# Reading a minibinder interface on a bacterial DUF1353 protein

A tyrosine sits on a helix of the target, a bacterial DUF1353 domain-containing protein, with a tryptophan to one side and a cysteine, a phenylalanine and an arginine to the other. A 63-residue minibinder lays two helices across this largely hydrophobic strip. All structures and binding effects here are predicted, and none has been measured.

Target sequence: MGKFNNKISAEFHPPKKWILERALTYQNADMEESALQSVGIKCPASKITCKKGFETDLASVPRGIWWSISPWDIARAAIIHDLLYKRIREYRAENDYADNPDLETVVNNYTAAKKAADDVFLMAMKDASPSVPNWKIKAAYYAVVCFGRWSIIPTKDNI

Starting binder: QVTREDIDAARNLHNRIYEEIVALEEKRRHQGLSLEEEEELRMLREIYIEVGKILRELIREYQ

Each mutant is built on, and compared with, the best design so far, called the working design. Residues mentioned here with numbers up to 63 are the binder's, and higher numbers are the target's.

## The middle of the second helix

Relative to the starting design, p.Leu44Asn is predicted to bind worse. Binder Leu44 rests against target Cys146, whereas the asparagine mutant cannot be placed reliably on the target. Losing a hydrophobic contact is a plausible cause, and the working design stays as it is.

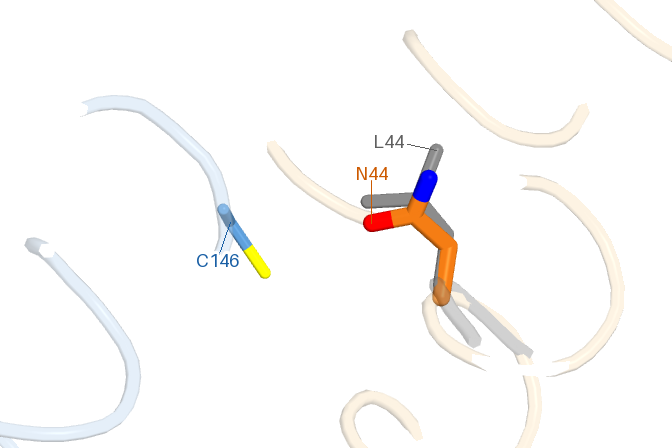
The p.Leu44Asn substitution beside target Cys146, with the old side chain in gray, the new one in orange and the target in blue. These views use one predicted model apiece and draw its polar contacts as dashes; the discussion ignores those that don't recur across predictions.

As a result of p.Leu44Asn and p.Ile47Ala together, a great deal of predicted affinity is gained. Binder Ile47 touches target Tyr142 and Cys146, while Ala47 keeps only Tyr142, and Asn44 lies against Cys146. Elsewhere, Asp6 gains a hydrogen bond to Ser68, and Glu40 settles against Arg149.

Since Asn44 alone is unfavorable, the gain points to Ala47, whose small methyl group may let the helix seat better. Both substitutions enter the working design.

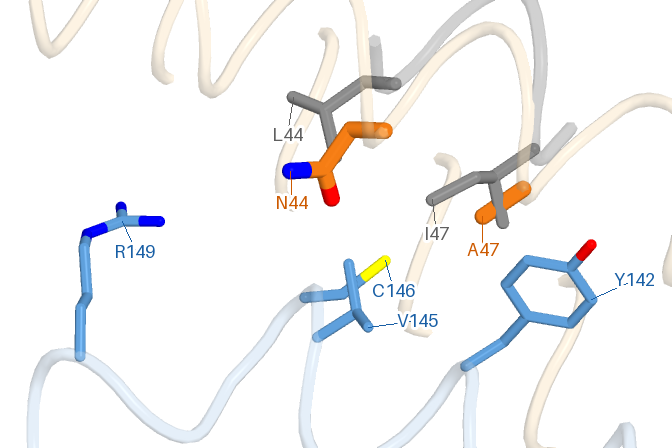
The p.Ile47Ala and p.Leu44Asn substitutions with target Tyr142, Val145, Cys146 and Arg149.

What p.Glu50Asp does, basically, is boost predicted binding. Glu50 simply leans on target Tyr142, whereas Asp50 also forms a hydrogen bond with it. The charge is unchanged, so the shorter side chain probably positions its carboxylate better. Asp50 is carried forward.

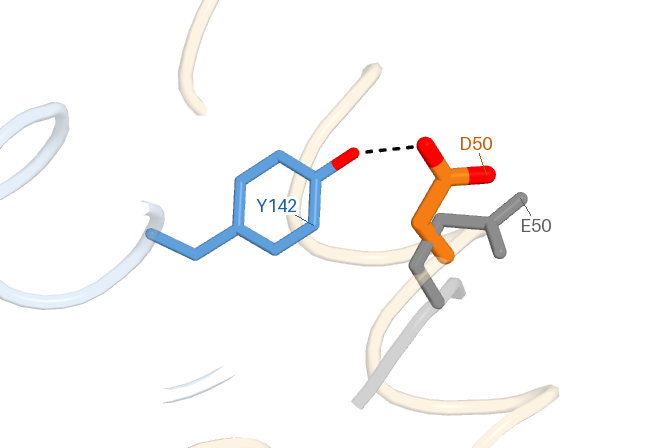
The p.Glu50Asp substitution beside target Tyr142.

Versus the working design, the p.Glu46His mutant is expected to be the weaker binder. Glu46 has no consistent partner, while His46 reaches target Tyr142, and binder Glu20 loses contact with Phe147. An extra ring beside the tyrosine may shift the binder's seating, so Glu46 stays.

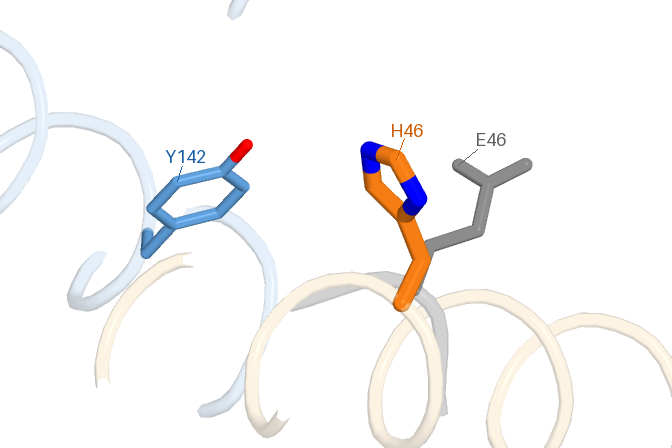
The p.Glu46His substitution beside target Tyr142.

## Both helices near target Trp135 and Tyr142

The mutant with p.Ala10Val and p.Ala47Gln is predicted to bind far less tightly than the working design. Ala10 only grazes target Trp66, while Val10 meets Trp135, and Gln47 still touches Tyr142. Binder Glu20, Glu40 and Met43 lose their packing against Phe147, Arg149 and Val145, respectively. That fits a need for a small residue at 47, although the valine could share the blame. Neither is kept.

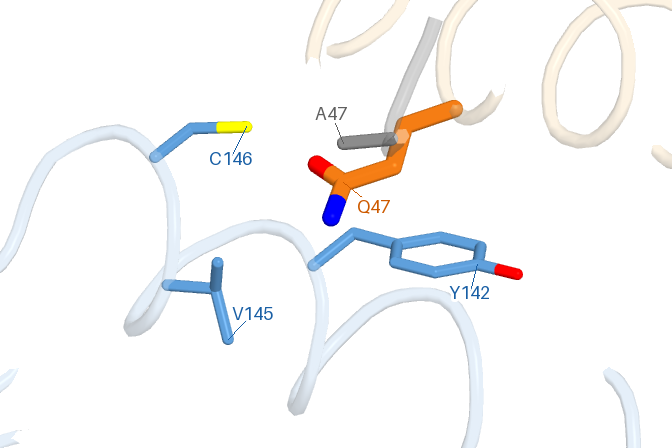
The p.Ala47Gln substitution with target Tyr142, Val145 and Cys146.

The predicted outcome for p.Asp6Phe, compared with the working design, is a large loss. Asp6 hydrogen-bonds to target Ser68 and lies against Trp135, but the mutant has no dependable bound arrangement. Phenylalanine cannot make that side-chain bond and may be too bulky here, so Asp6 stays.

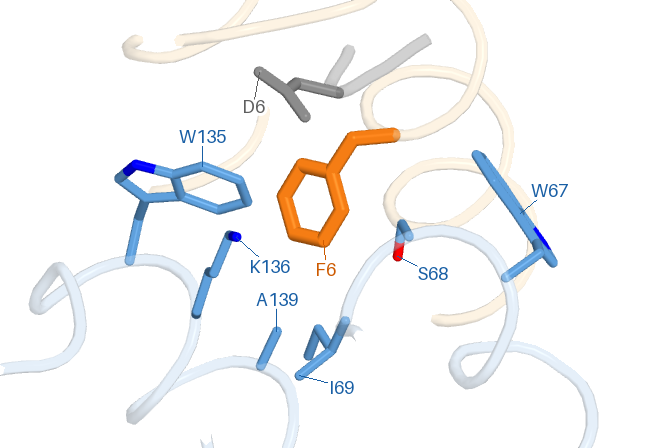
The p.Asp6Phe substitution with target Trp67, Ser68, Trp135 and Lys136.

Relative to the working design, the pairing of p.Ala9His and p.Val51Tyr is predicted to bind worse. Position 9 trades target Trp66 for Ser68 while keeping Trp67. Val51 touches only Tyr142, whereas Tyr51 adds Lys138, Ala139 and a hydrogen bond to the Trp135 backbone. Binder Asp50 also gains a salt bridge to Lys138, but Leu13 comes away from Ala143. The larger residues may make their new contacts at the expense of close hydrophobic packing, and both are dropped.

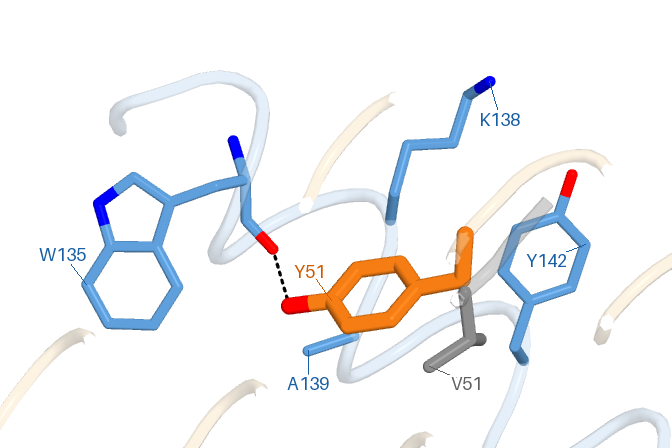
The p.Val51Tyr substitution with target Trp135, Lys138, Ala139 and Tyr142.

## The first helix, target Phe147 and the Gly64 loop

As a result of p.Arg16Ser and p.Glu20Thr, much predicted affinity is lost. Ser16 still touches target Phe147, as Arg16 does. Glu20 both lies against that ring and forms a salt bridge with Arg149, whereas Thr20 merely brushes the ring. Shorter reach and the missing charge pair could both matter, and neither substitution is retained.

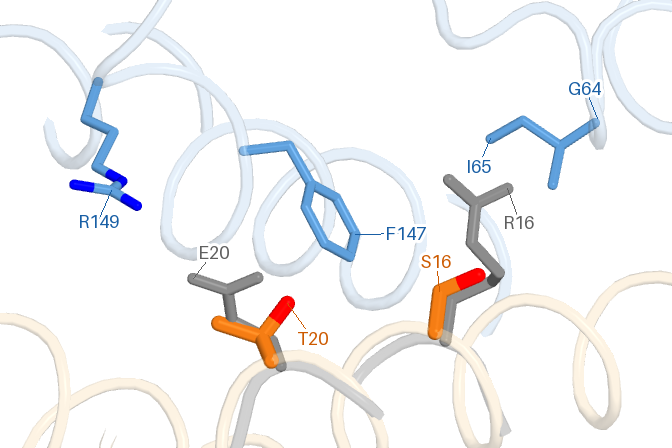
The p.Arg16Ser and p.Glu20Thr substitutions with target Gly64, Ile65, Phe147 and Arg149.

What p.Ala9Leu and p.Asn12Tyr do together is sharply reduce modelled binding. Ala9 sits against target Trp66 and Trp67, while Leu9 meets Ile65, Ser68 and Trp135. Asn12 touches Trp67 and hydrogen-bonds to the backbone of Gly64 and Ile65, but Tyr12 hardly reaches Gly64. Glu20 also loses Phe147. A compact amide probably suits this stretch of backbone better than a ring, though the leucine's effect cannot be separated out. The pair is dropped.

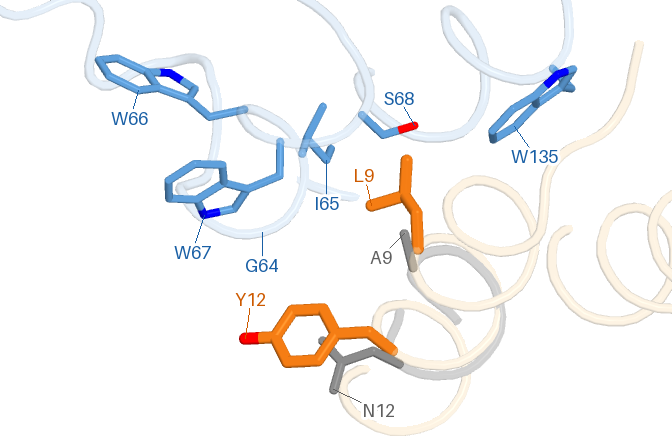
The p.Ala9Leu and p.Asn12Tyr substitutions with target Gly64 through Ser68 and Trp135.

Versus the working design, the mutant with p.Glu5Phe and p.Arg16Phe is predicted to be a much weaker binder. Glu5 rests on target Trp67 and Arg16 on Phe147, so aromatic replacements look chemically reasonable. However, the mutant's placement is too uncertain to read contacts from. Rigid rings may fit poorly where flexible chains can adapt, and neither is kept.

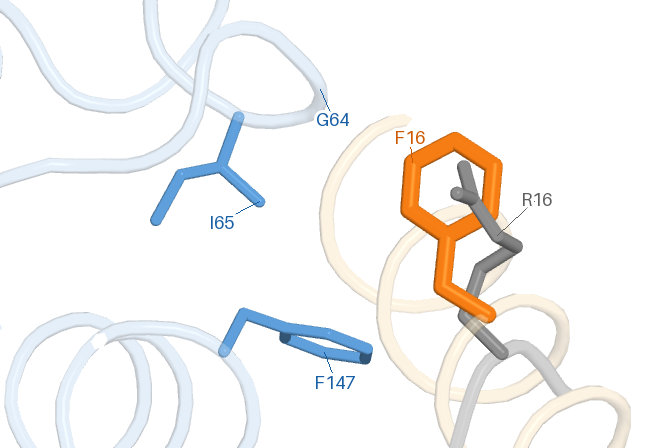
The p.Arg16Phe substitution with target Gly64, Ile65 and Phe147.

The mutant with p.Arg16Met and p.Asp50Glu is expected to bind far less tightly than the working design. Met16 preserves the contact with target Phe147 but lacks arginine's charge. Glu50 stays against Tyr142 without the hydrogen bond. Reversing the favorable change at 50 likely explains some of the loss, leaving methionine's share unknown. Arg16 and Asp50 remain.

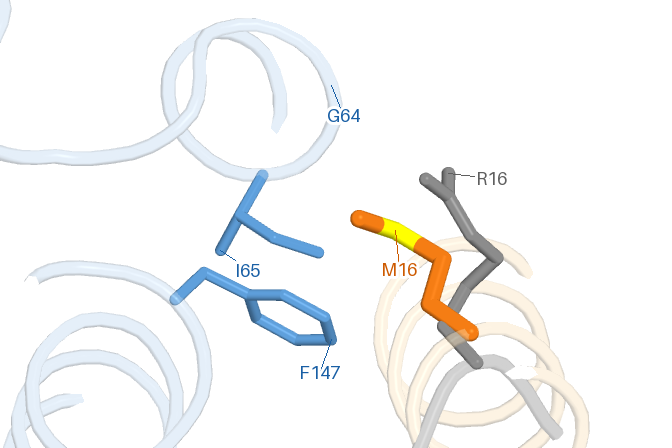
The p.Arg16Met substitution with target Gly64, Ile65 and Phe147.

## The flanks of the interface

The predicted outcome for p.Glu39Tyr with p.Glu40Ala, compared with the working design, is a gain. Glu39 has no regular partner, whereas Tyr39 reaches target Thr111. Ala40 gives up the packing and salt bridge that Glu40 makes with Arg149, leaving only a glancing contact. The new aromatic packing may outweigh that loss, or the bridge may be worth little with Glu20 available to the same arginine. Both substitutions join the working design.

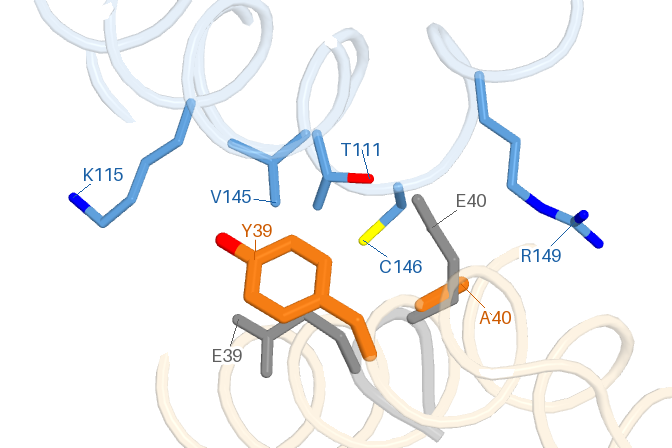
The p.Glu39Tyr and p.Glu40Ala substitutions with target Thr111, Lys115, Val145, Cys146 and Arg149.

Relative to this working design, the pairing of p.Glu5Val and p.Arg16Val is expected to bind far worse. Glu5 now has no lasting target contact, while Arg16 still lies against Phe147. The mutant yields no trustworthy complex. Valine's short reach and low helix propensity are possible causes, and both substitutions are left behind.

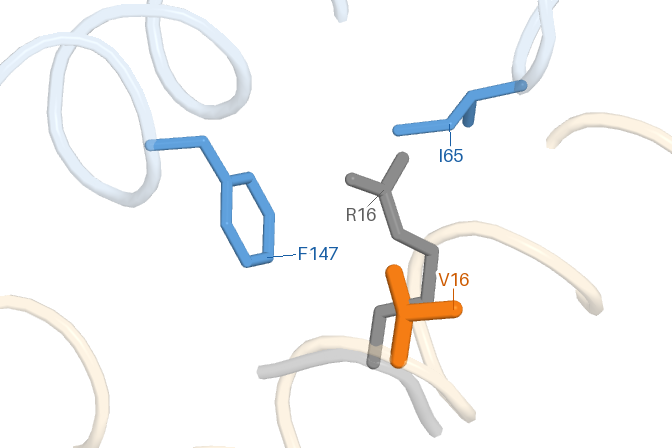
The p.Arg16Val substitution with target Ile65 and Phe147.

As a result of p.Ile54Met, predicted affinity is neither appreciably gained nor lost. Ile54 touches target Trp135, and the longer methionine also reaches Lys138 and Ala139. The cost of ordering a flexible chain may cancel the extra packing. The working design keeps Ile54.

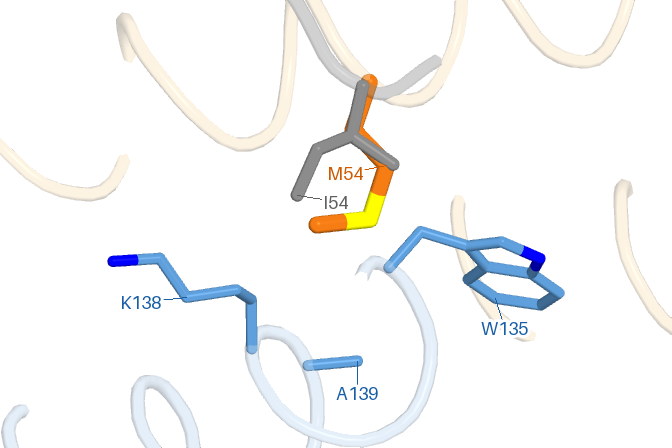
The p.Ile54Met substitution with target Trp135, Lys138 and Ala139.

## Along the target helix from Cys146 to Trp135

What p.Ala47Met and p.Val51Thr do, basically, is greatly reduce expected binding. Met47 extends beyond alanine's contact with target Tyr142 to Val145 and Cys146. Thr51 keeps valine's contact with Tyr142 but introduces a polar hydroxyl. Farther along, binder Glu36 loses its packing with Tyr110, and Tyr39 with Thr111. Bulk at 47 may again be propping the helix away, though threonine could contribute. Neither is carried forward.

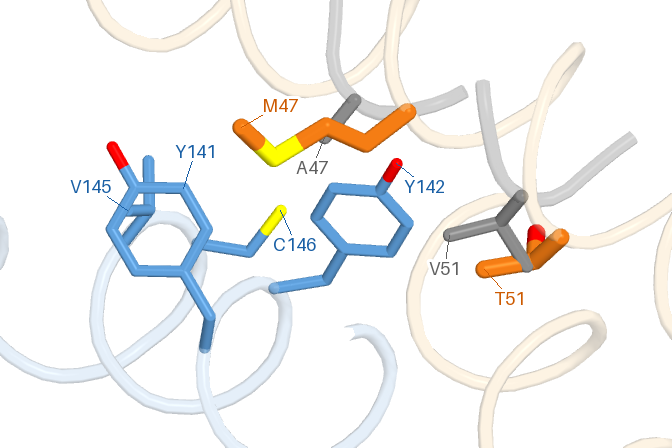
The p.Ala47Met and p.Val51Thr substitutions with target Tyr141, Tyr142, Val145 and Cys146.

Versus the working design, the mutant with p.Asp6Tyr and p.Glu37Thr is predicted to be the weaker binder by a wide margin. Asp6 here touches target Trp135, while Tyr6 also contacts Ser68 and Lys136. Thr37 loses the faint contact of Glu37 with Arg149. Elsewhere, Ile54 picks up Lys138, and Glu36 no longer rests on Tyr110. The result echoes phenylalanine at 6, suggesting that a ring fits badly there, although Thr37 is not tested alone. Both are dropped.

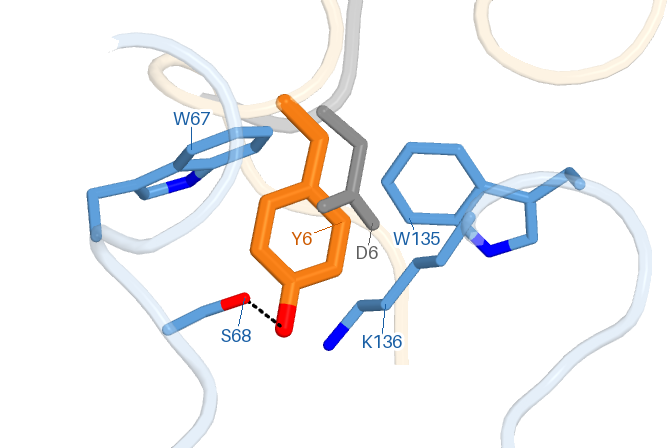
The p.Asp6Tyr substitution with target Trp67, Ser68, Trp135 and Lys136.

## The whole interface

The best design in the series carries p.Glu39Tyr, p.Glu40Ala, p.Leu44Asn, p.Ile47Ala and p.Glu50Asp. It is predicted to bind far better than the start, and its interface is modelled with confidence.

Final binder: QVTREDIDAARNLHNRIYEEIVALEEKRRHQGLSLEEEYALRMNREAYIDVGKILRELIREYQ

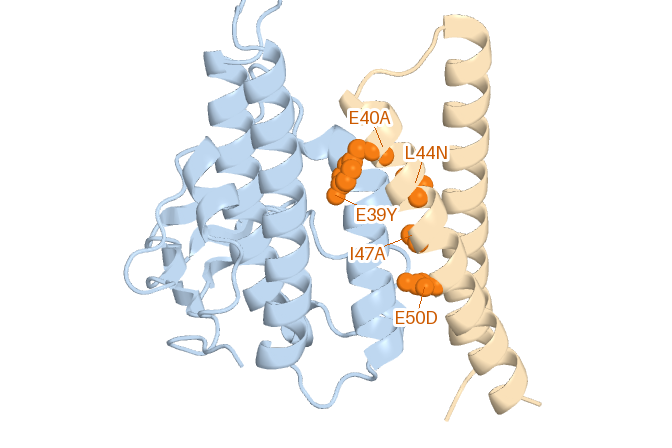
The final complex, with the target in pale blue, the binder in pale orange and the side chains that differ from the start as orange spheres.

The predictions favor compact side chains around target Tyr142: alanine at binder position 47, a hydrogen-bonding aspartate at 50 and valine at 51. Hydrophobic support comes from Leu13 against Ala139 and Ala143, Ile17 against Cys146 and Phe147, Met43 against Val145, and Ile54 and Leu58 against Trp135. Methionine serves about equally at 54. Asn44 is tolerated alongside Ala47, with no evidence that it helps.

On the first helix, the favored designs keep Asp6 by target Trp135, Asn12 in place, Arg16 against Phe147 and Glu20 paired with Arg149, although only Asp6 is varied on its own. On the second, they favor Tyr39 combined with Ala40, with Tyr39 meeting Thr111 and Glu36 hydrogen-bonding to Tyr110.

The predictions argue against aromatic rings at 6, histidine at 46 and larger residues at 47, and every mutant that replaces Arg16 fares much worse. Be wary of added bulk: on this surface, a side chain that reaches more of the target often comes with lost packing elsewhere and weaker predicted binding.